# An antibody interface on a Roadblock/LAMTOR2 domain

The target was a Roadblock/LAMTOR2 domain-containing protein from the archaeal order Methanosarcinales. Its site brought together the N-terminal helix, a stretch of strands and loops, and the C-terminal end of the chain.

Target sequence: MTTMNALNQTLSDLHVRAAIEASAIVSRNGVLITANAPKDASLFAAMAATMLGAAEITAEGLHRKVPDRMIVESRYGRLIVTGAGRKMLLATLINPNTNLGMVLVEIEKTTENIVNIVERIRKLN

The binder was an antibody Fv, numbered here sequentially along each chain rather than by an antibody scheme.

Starting heavy and light chains: VH: EVQLQQSGAELVKPGASVKLSCKASGYSINRLIIYWVKQRPGQGPEWIGEIIPVLDVEKFNEKFKSKATLTVDKSSSTAYIQLSSLTSEDSAVYYCSSQPIDKGDDIPFAYWGQGTTLTVSS VL: DVVMTQTPKFLLVSAGDRVTITCKASQSVDKKLAWYQQKPGQSPKLLIYYASKRFTGVPDRFTGSGYGTDFTFTISAVQAEDLAVYFCQQTKKDPLTFGGGTKLEIK

Predicted starting complex, target first:
């Protein structure tokens, strides 16, 4: 399986296990890597990049590290941005009716899989 | 549109090492996957490996894992392949190729450099 | 590794002829197959990806079809400028592998 196939599969598996509207793997510097959200993928990536930028500015102003997770909640849904190692973020959009606690468990599993894919490639070198 | 400019032809002796370059323009190199390909005359291309700069990850065809080293200098937007312990079997044209990382896994080697001819004379 | 076998290895045709090239994979690659054109002295150019989708700027006379293990590339009416070697490539499984090529010459 190619690297990009493997990363995209982690999103597909997440969508099977949880009620996810959209998901994306984004670099911490704002580059969209892959998404499972055919509609508005560029907008979703932009929102994740904006959250990363805001988190970095806030952490720097408070002399703290970037948070492990950020949740933006609205009446229209929740956007969850979770760290996936040093270089990546997992961005996930869920409906307001979806159980957040259950989704967070599945997100954590998915971020671990994303990190393992990249670290496994490095170890094989 | 991505443009890939490769370094010039090399004539080297067996046992030496060589480093070939591939400069990307038109896109940030952090938005690209960079592939390396070997092609000997009259033969189909062989995939050597890839580097994904934004992830800082490289992956190799096992056949080339001990032969090739892939690196990127992001500040100069340039990818490199270093080939070691050269033999006459390493004589070939070496291509870099790329695609934007966000185009998915279905679009393969969309853009190609012009190739660098390596001749290893004994 | 997935072995890609192209047939024929060589074609000599007249301008306006229909050309068909076959690529067989040693195991299924679903639709993750591409076709390239390499003119003499040039680098390869992507023509077809995902078995049947034309890349940007590729003329309509170039088409591809197939899935799994059996793939076909067709030039509907060959032009003199189509003189090249044509390669298939699978992108499903590492190592990514190419066919041996088909050399197309025009009378």
């Amino acid at each position: 399986m190619t690297t990009m196939n493997a990363l995209n599969q982690t999103l597909s598996d997440l969508h099977v296990r949880a009620a996810i509207e959209a998901s994306a793997i984004v670099s911490r510097n704002g580059v969209l890597i892959t998404a499972n959200a055919p509609k508005d993928a560029s907008l979703f990536a932009a929102m994740a990049a904006t959250m990363l930028g805001a988190a970095e500015i806030t952490a720097e102003g408070l002399h703290r590290k970037v948070p492990d997770r950020m949740i933006v909640e609205s009446r229209y849904g929740r956007l969850i941005v979770t760290g996936a190692g040093r270089k990546m973020l997992l961005a996930t959009l869920i409906n307001p009716n979806t159980n957040l606690g259950m989704v967070l468990v599945e997100i954590e599993k998915t971020t671990e899989n994303i990190v393992n894919i990249v670290e496994r490639i490095r170890k094989l070198n | 549109e991505v443009q890939l400019q490769q370094s010039g032809a090399e004539l080297v002796k067996p046992g030496a090492s060589v480093k070939l370059s591939c400069k990307a323009s038109g896109y940030s190199i952090n938005r690209l996957i960079i592939y390396w390909v070997k092609q000997r005359p009259g033969q189909g291309p062989e995939w050597i490996g890839e580097i994904i700069p934004v992830l800082d990850v490289e992956k190799f065809n096992e056949k080339f894992k001990s032969k090739a080293t892939l690196t990127v200098d992001k500040s100069s937007s340039t990818a490199y392949i270093q080939l070691s312990s050269l033999t006459s079997e390493d004589s070939a044209v070496y291509y870099c190729s790329s695609q934007p990382i966000d185009k998915g896994d279905d679009i393969p080697f969309a853009y190609w450099g012009q190739g660098t001819t390596l001749t290893v004379s004994s | 590794d997935v072995v890609m076998t192209q047939t024929p290895k060589f074609l000599l045709v007249s301008a306006g002829d229909r050309v068909t090239i076959t690529c067989k994979a040693s195991q299924s690659v679903d639709k993750k197959l591409a076709w390239y054109q390499q003119k003499p002295g040039q680098s390869p150019k992507l023509l077809i990806y995902y078995a049947s989708k034309r890349f940007t700027g590729v003329p309509d006379r170039f088409t591809g079809s197939g899935y799994g293990t059996d793939f076909t590339f067709t030039i509907s009416a060959v032009q003199a400028e189509d003189l090249a070697v044509y390669f298939c490539q699978q992108t499903k499984k590492d190592p990514l592998t190419f066919g041996g090529g088909t050399k197309l010459e025009i009378k």

Nothing was measured in a lab: every structure and every effect was computed. Each design was built from, and compared with, the best one so far, called the parent.

## The rim of the site

The first design made the heavy-chain swap V54Y in CDR-H2. The valine had only grazed target S27, N29, V31 and K87. By the model's reckoning, the variant was a far weaker binder than the parent, and it was dropped. No reliable pose emerged, so the cause was uncertain, though a tyrosine ring may have been too large for a space bordered by so many target residues.

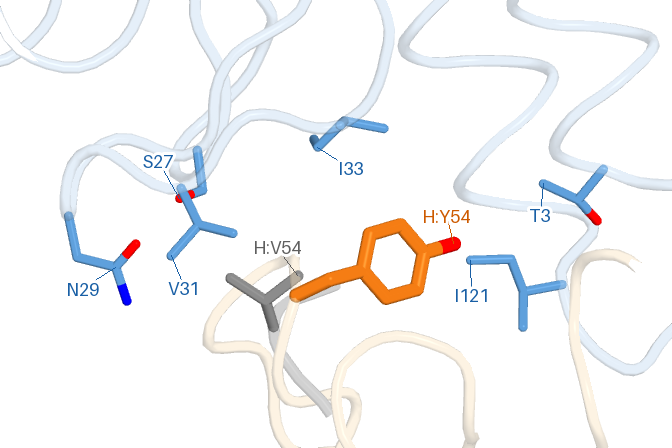
Heavy-chain V54Y near target S27, N29 and V31, with the old side chain in gray, the new one in orange and target residues in blue. Throughout, dashed lines are the polar contacts of just the one model drawn; some don't hold up in repeat predictions, and the text doesn't count them.

Light-chain D94G removed a CDR-L3 side chain that had rested against target T2. The predicted effect on binding was strongly negative, and the aspartate stayed. Here too the complex could not be placed with confidence. Glycine offers no side chain for packing and frees the backbone, and either change could have mattered.

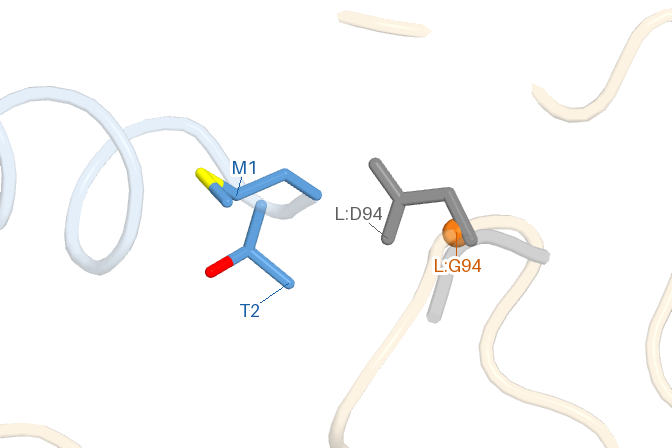
Heavy on neither side nor shown alone, light-chain D94G appears with target M1 and T2.

Heavy-chain N30D altered a CDR-H1 asparagine that had brushed target N29 and V31. Predicted binding improved, and this design became the parent. The aspartate formed a hydrogen bond to target N29, while heavy-chain L55 gained packing on target I33. A carboxylate is a good acceptor for an asparagine's amide, so the swap probably turned a loose contact into a defined one with little change in size.

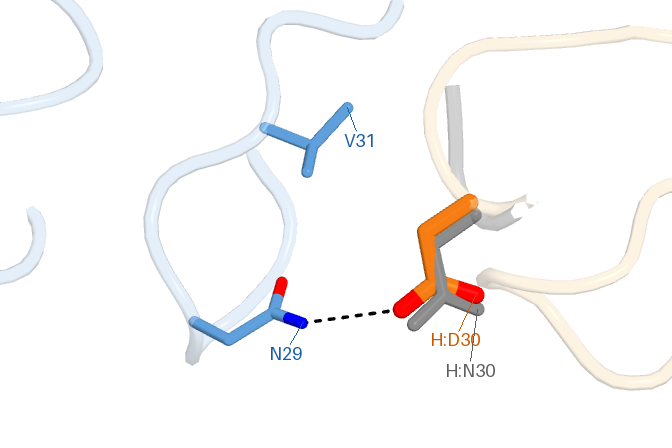
Heavy-chain N30D beside target N29 and V31.

## The light chain and the target's N-terminus

Light-chain K92L replaced a CDR-L3 lysine in marginal contact with target M1, T2 and N5. Modeling suggested that the binder retained its affinity, and the parent was kept. Leucine skimmed the same three residues, although light-chain K32 and the backbone of light-chain T91 lost their hydrogen bonds to target N5. The charge at position 92 apparently contributed little.

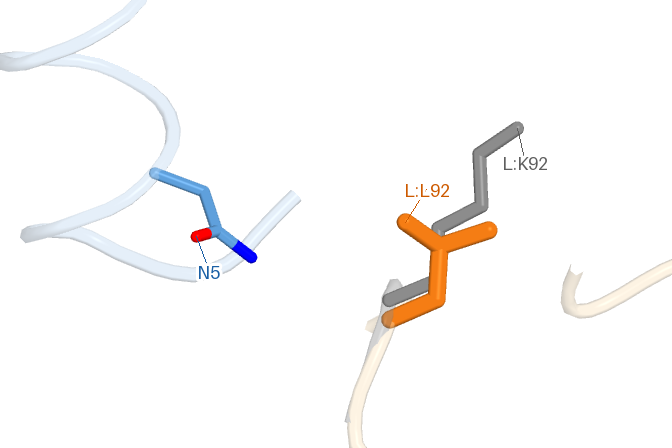
Light-chain K92L with target N5.

Light-chain K32Y exchanged the CDR-L1 lysine that was hydrogen-bonded to target N5 in the parent. Predicted binding trailed the parent's by a wide margin, so the swap was discarded. Tyrosine made only glancing contact with target M1 and N5, and the heavy chain's contacts shifted. Its hydrogen bonds to target R122 from L55 and to target L124 from K65 disappeared, as did its packing on target V31, while new contacts formed with target T2, N5 and K87. Since the previous design had lost the lysine's bond harmlessly, this wider rearrangement was the likelier cause.

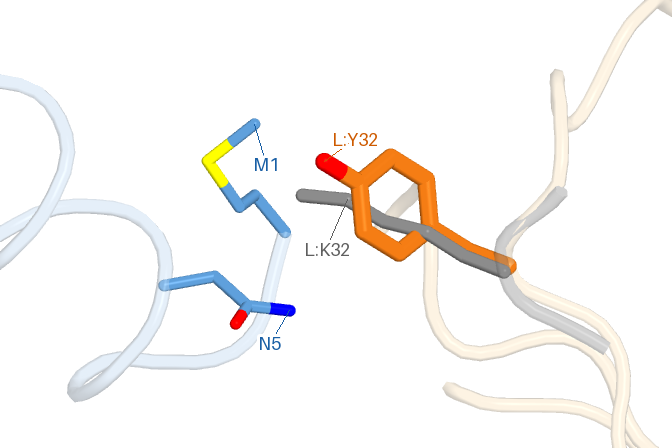
Light-chain K32Y near target M1 and N5, with the old binder laid onto the new pose.

## CDR-H1 and CDR-H2 across the strands and C-terminal helix

Heavy-chain R31H changed an arginine that had packed against target V31. The variant was computed to be about as good a binder as the parent and was not adopted. Histidine packed on the same valine, suggesting that this contact needed some surface to lean on more than it needed arginine's charge.

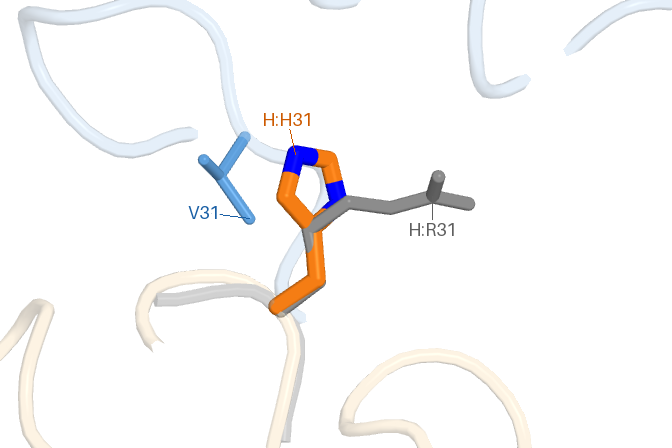
Heavy-chain R31H against target V31.

Heavy-chain V57I added one carbon to a side chain lying on target I121 and R122. The modeled effect on binding was positive, making this the new parent. Isoleucine kept both partners, although heavy-chain K59 came off target I121, heavy-chain K65 came off target N125, and light-chain T91 lost its bond to target N5. The contacts alone did not explain the gain. Plausibly, the larger branched side chain better covered the hydrophobic surface formed by I121 and the aliphatic stem of R122.

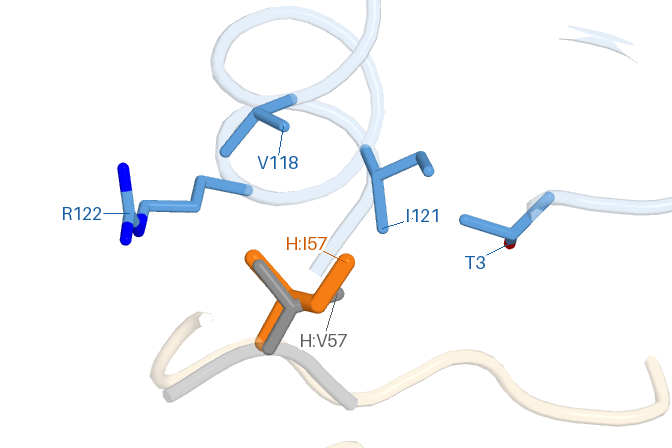
Heavy-chain V57I with target V118, I121 and R122.

The next design combined heavy-chain L55K with light-chain T91I. The leucine had packed on target I33 and M88 and made a backbone hydrogen bond to target R122, whereas the threonine had lightly touched target T2 and N5. Predicted binding worsened sharply, and neither swap was carried forward. There was no trustworthy pose to inspect. Placing a charge against a hydrophobic patch was a plausible problem, but this design could not separate the two swaps.

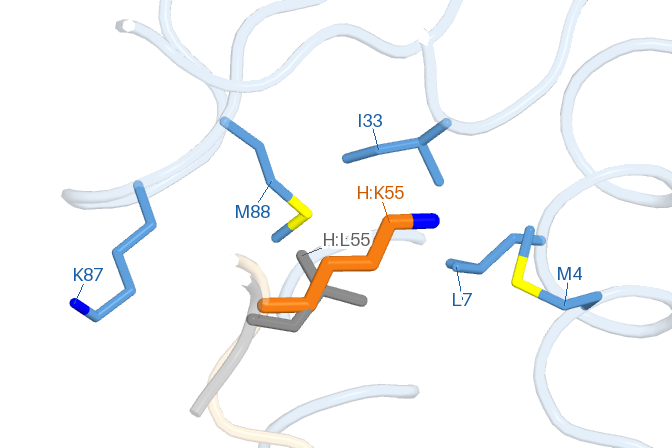
Heavy-chain L55K near target I33, K87 and M88, with the variant laid onto the earlier design's pose.

Heavy-chain L55V shortened that same leucine, the partner of target I33 and M88, while keeping it hydrophobic. Modeling suggested that the binder lost much of its affinity, and leucine was retained. Valine packed on target K87 and M88, but the I33 contact and the backbone bond to R122 were gone. Heavy-chain I57 also moved from target R122 to V118. Hydrophobicity alone seemed insufficient: leucine's reach probably helped seat the whole loop.

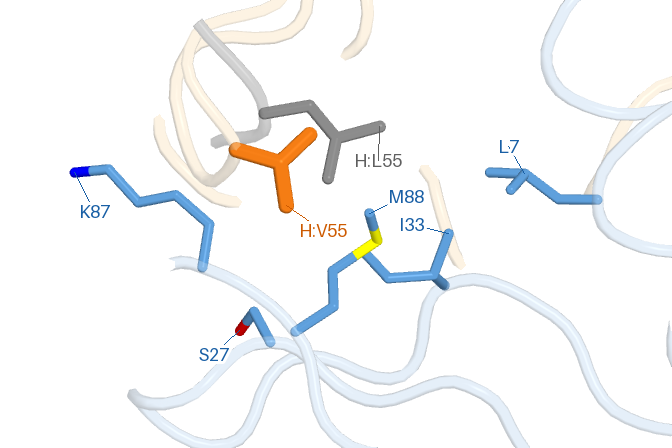
Heavy-chain L55V with target I33, K87 and M88.

## CDR-H3 and the surrounding loops

Heavy-chain R31F and D105E were made together. The arginine had lain on target V31, and the aspartate had only a slight hold on target M4 and N5 in this parent. Binding was predicted to fall far behind the parent's, and both swaps were set aside. Phenylalanine still packed on V31, but glutamate found no stable partner. Heavy-chain D102 also left target L32, and light-chain D94 left target T2, despite added contacts from heavy-chain K59 and K65. CDR-H3 may have been displaced, though neither swap could be blamed individually.

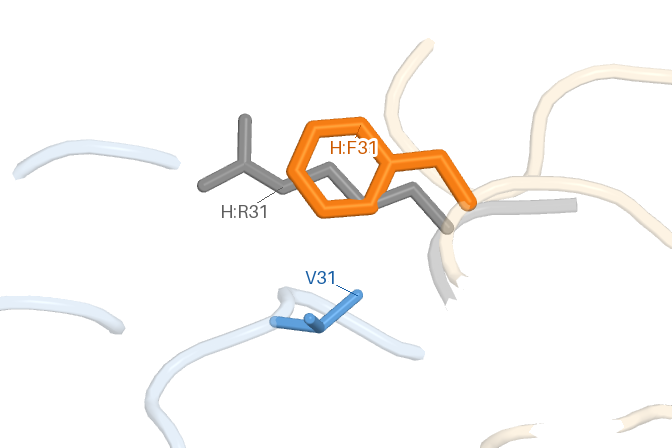
Heavy-chain R31F against target V31.

Heavy-chain I101Y put an aromatic ring where isoleucine had packed on target I33. In the model, this variant was a much weaker binder than the parent, and it went no further. Tyrosine reached both target M4 and I33, and new hydrogen bonds appeared to target M1, T3 and N5. However, heavy-chain R31 and D102 lost their packing on target V31 and L32, and light-chain K32 lost its bond to N5. The ring may have pushed its neighbors off the target, a cost the added contacts did not repay.

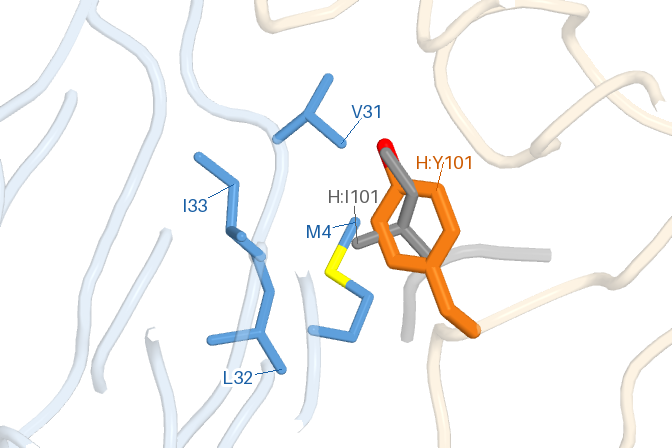
Heavy-chain I101Y among target M4, V31, L32 and I33.

Heavy-chain L55R returned to the leucine that bridged target I33 and M88, this time with a long, charged side chain. The computed effect was strongly negative, so the parent stood. The pose was too uncertain to interpret. Together with the lysine and valine designs, the result suggested that this position needed both nonpolar character and a suitable length.

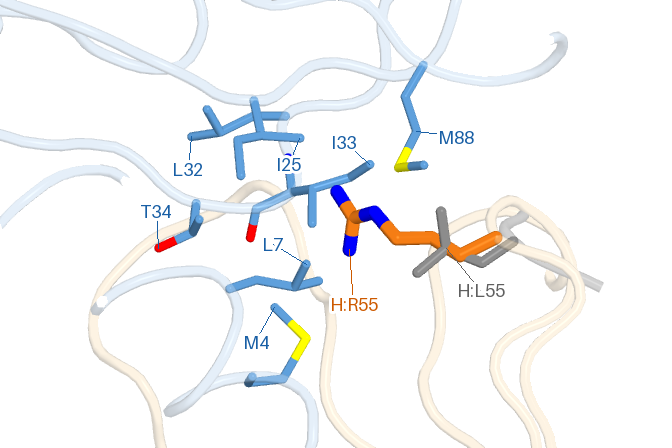
Heavy-chain L55R near target M4, I33 and M88, with the variant laid onto the earlier design's pose.

Light-chain K92I revisited the lysine at the fringe of target M1, T2 and N5. Predicted binding held, and the swap was not taken up. Isoleucine made a hydrogen bond to N5 through its backbone, an interaction that needs no particular side chain. As with leucine, the position appeared tolerant.

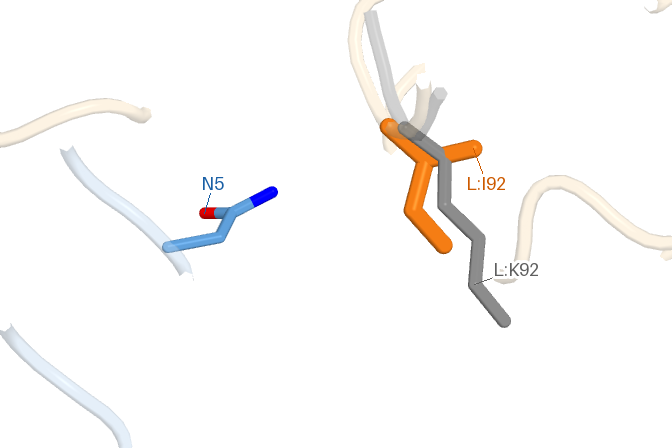
Light-chain K92I with target N5.

Heavy-chain E58A was paired with heavy-chain D102W. The glutamate had hydrogen-bonded to target N125 through both backbone and side chain, and the aspartate had packed on target L32. Modeling suggested that the binder gained affinity, and both swaps were kept.

Alanine only grazed target I121 and N125, but the backbone of heavy-chain F60 picked up a bond to N125. Tryptophan packed on L32 and made a backbone-to-backbone hydrogen bond with target I33. Heavy-chain D105 gained packing on target M4 and a bond to N5, while heavy-chain I33, heavy-chain I52 and light-chain K32 lost contacts with target M4, T3 and N5, respectively. An indole should suit a leucine surface better than a carboxylate does, but neither swap was tested alone, so the credit belonged to the pair.

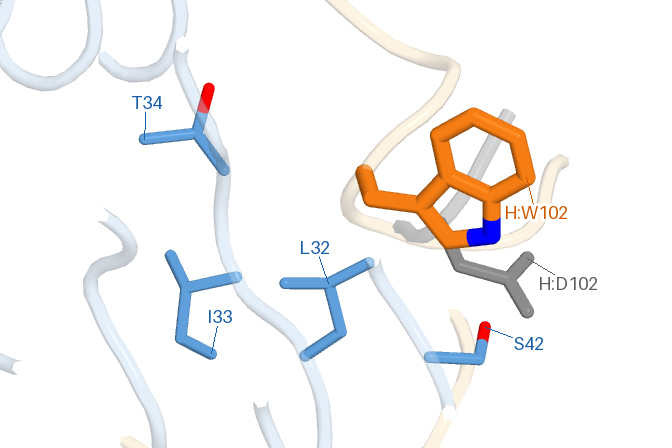
Heavy-chain D102W beside target L32, I33 and T34.

## What the target asked of a binder

The best design carried heavy-chain N30D, V57I, E58A and D102W, with an unchanged light chain. It was predicted to bind far better than the starting antibody, with a confidently modeled interface.

Final heavy and light chains: VH: EVQLQQSGAELVKPGASVKLSCKASGYSIDRLIIYWVKQRPGQGPEWIGEIIPVLDIAKFNEKFKSKATLTVDKSSSTAYIQLSSLTSEDSAVYYCSSQPIWKGDDIPFAYWGQGTTLTVSS VL: DVVMTQTPKFLLVSAGDRVTITCKASQSVDKKLAWYQQKPGQSPKLLIYYASKRFTGVPDRFTGSGYGTDFTFTISAVQAEDLAVYFCQQTKKDPLTFGGGTKLEIK

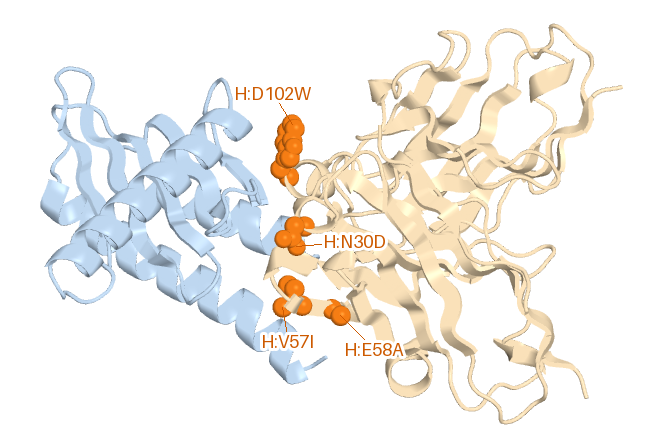
The whole final complex, with the target in pale blue, the binder in pale orange and side chains that differ from the start as orange spheres.

The predictions favored well-fitted hydrophobic side chains on the heavy chain: L55 across target I33 and M88, I57 on target I121 and R122, and I101 on target M4 and I33. They also favored W102 over target L32, at least in company with A58.

Polar contacts framed this core. Heavy-chain D30 accepted a hydrogen bond from target N29, heavy-chain E50 and D105 bonded to target T3 and N5, and the backbones of heavy-chain L55, D56 and F60 engaged target R122 and N125. Light-chain position 92 tolerated leucine or isoleucine, and heavy-chain position 31 tolerated histidine.

The predictions argued against tyrosine at heavy-chain 54 or 101 or at light-chain 32, glycine in place of light-chain D94, and the heavy-chain R31F and D105E pair. Across repeated attempts, they disfavored replacing heavy-chain L55 with a shorter or positively charged side chain.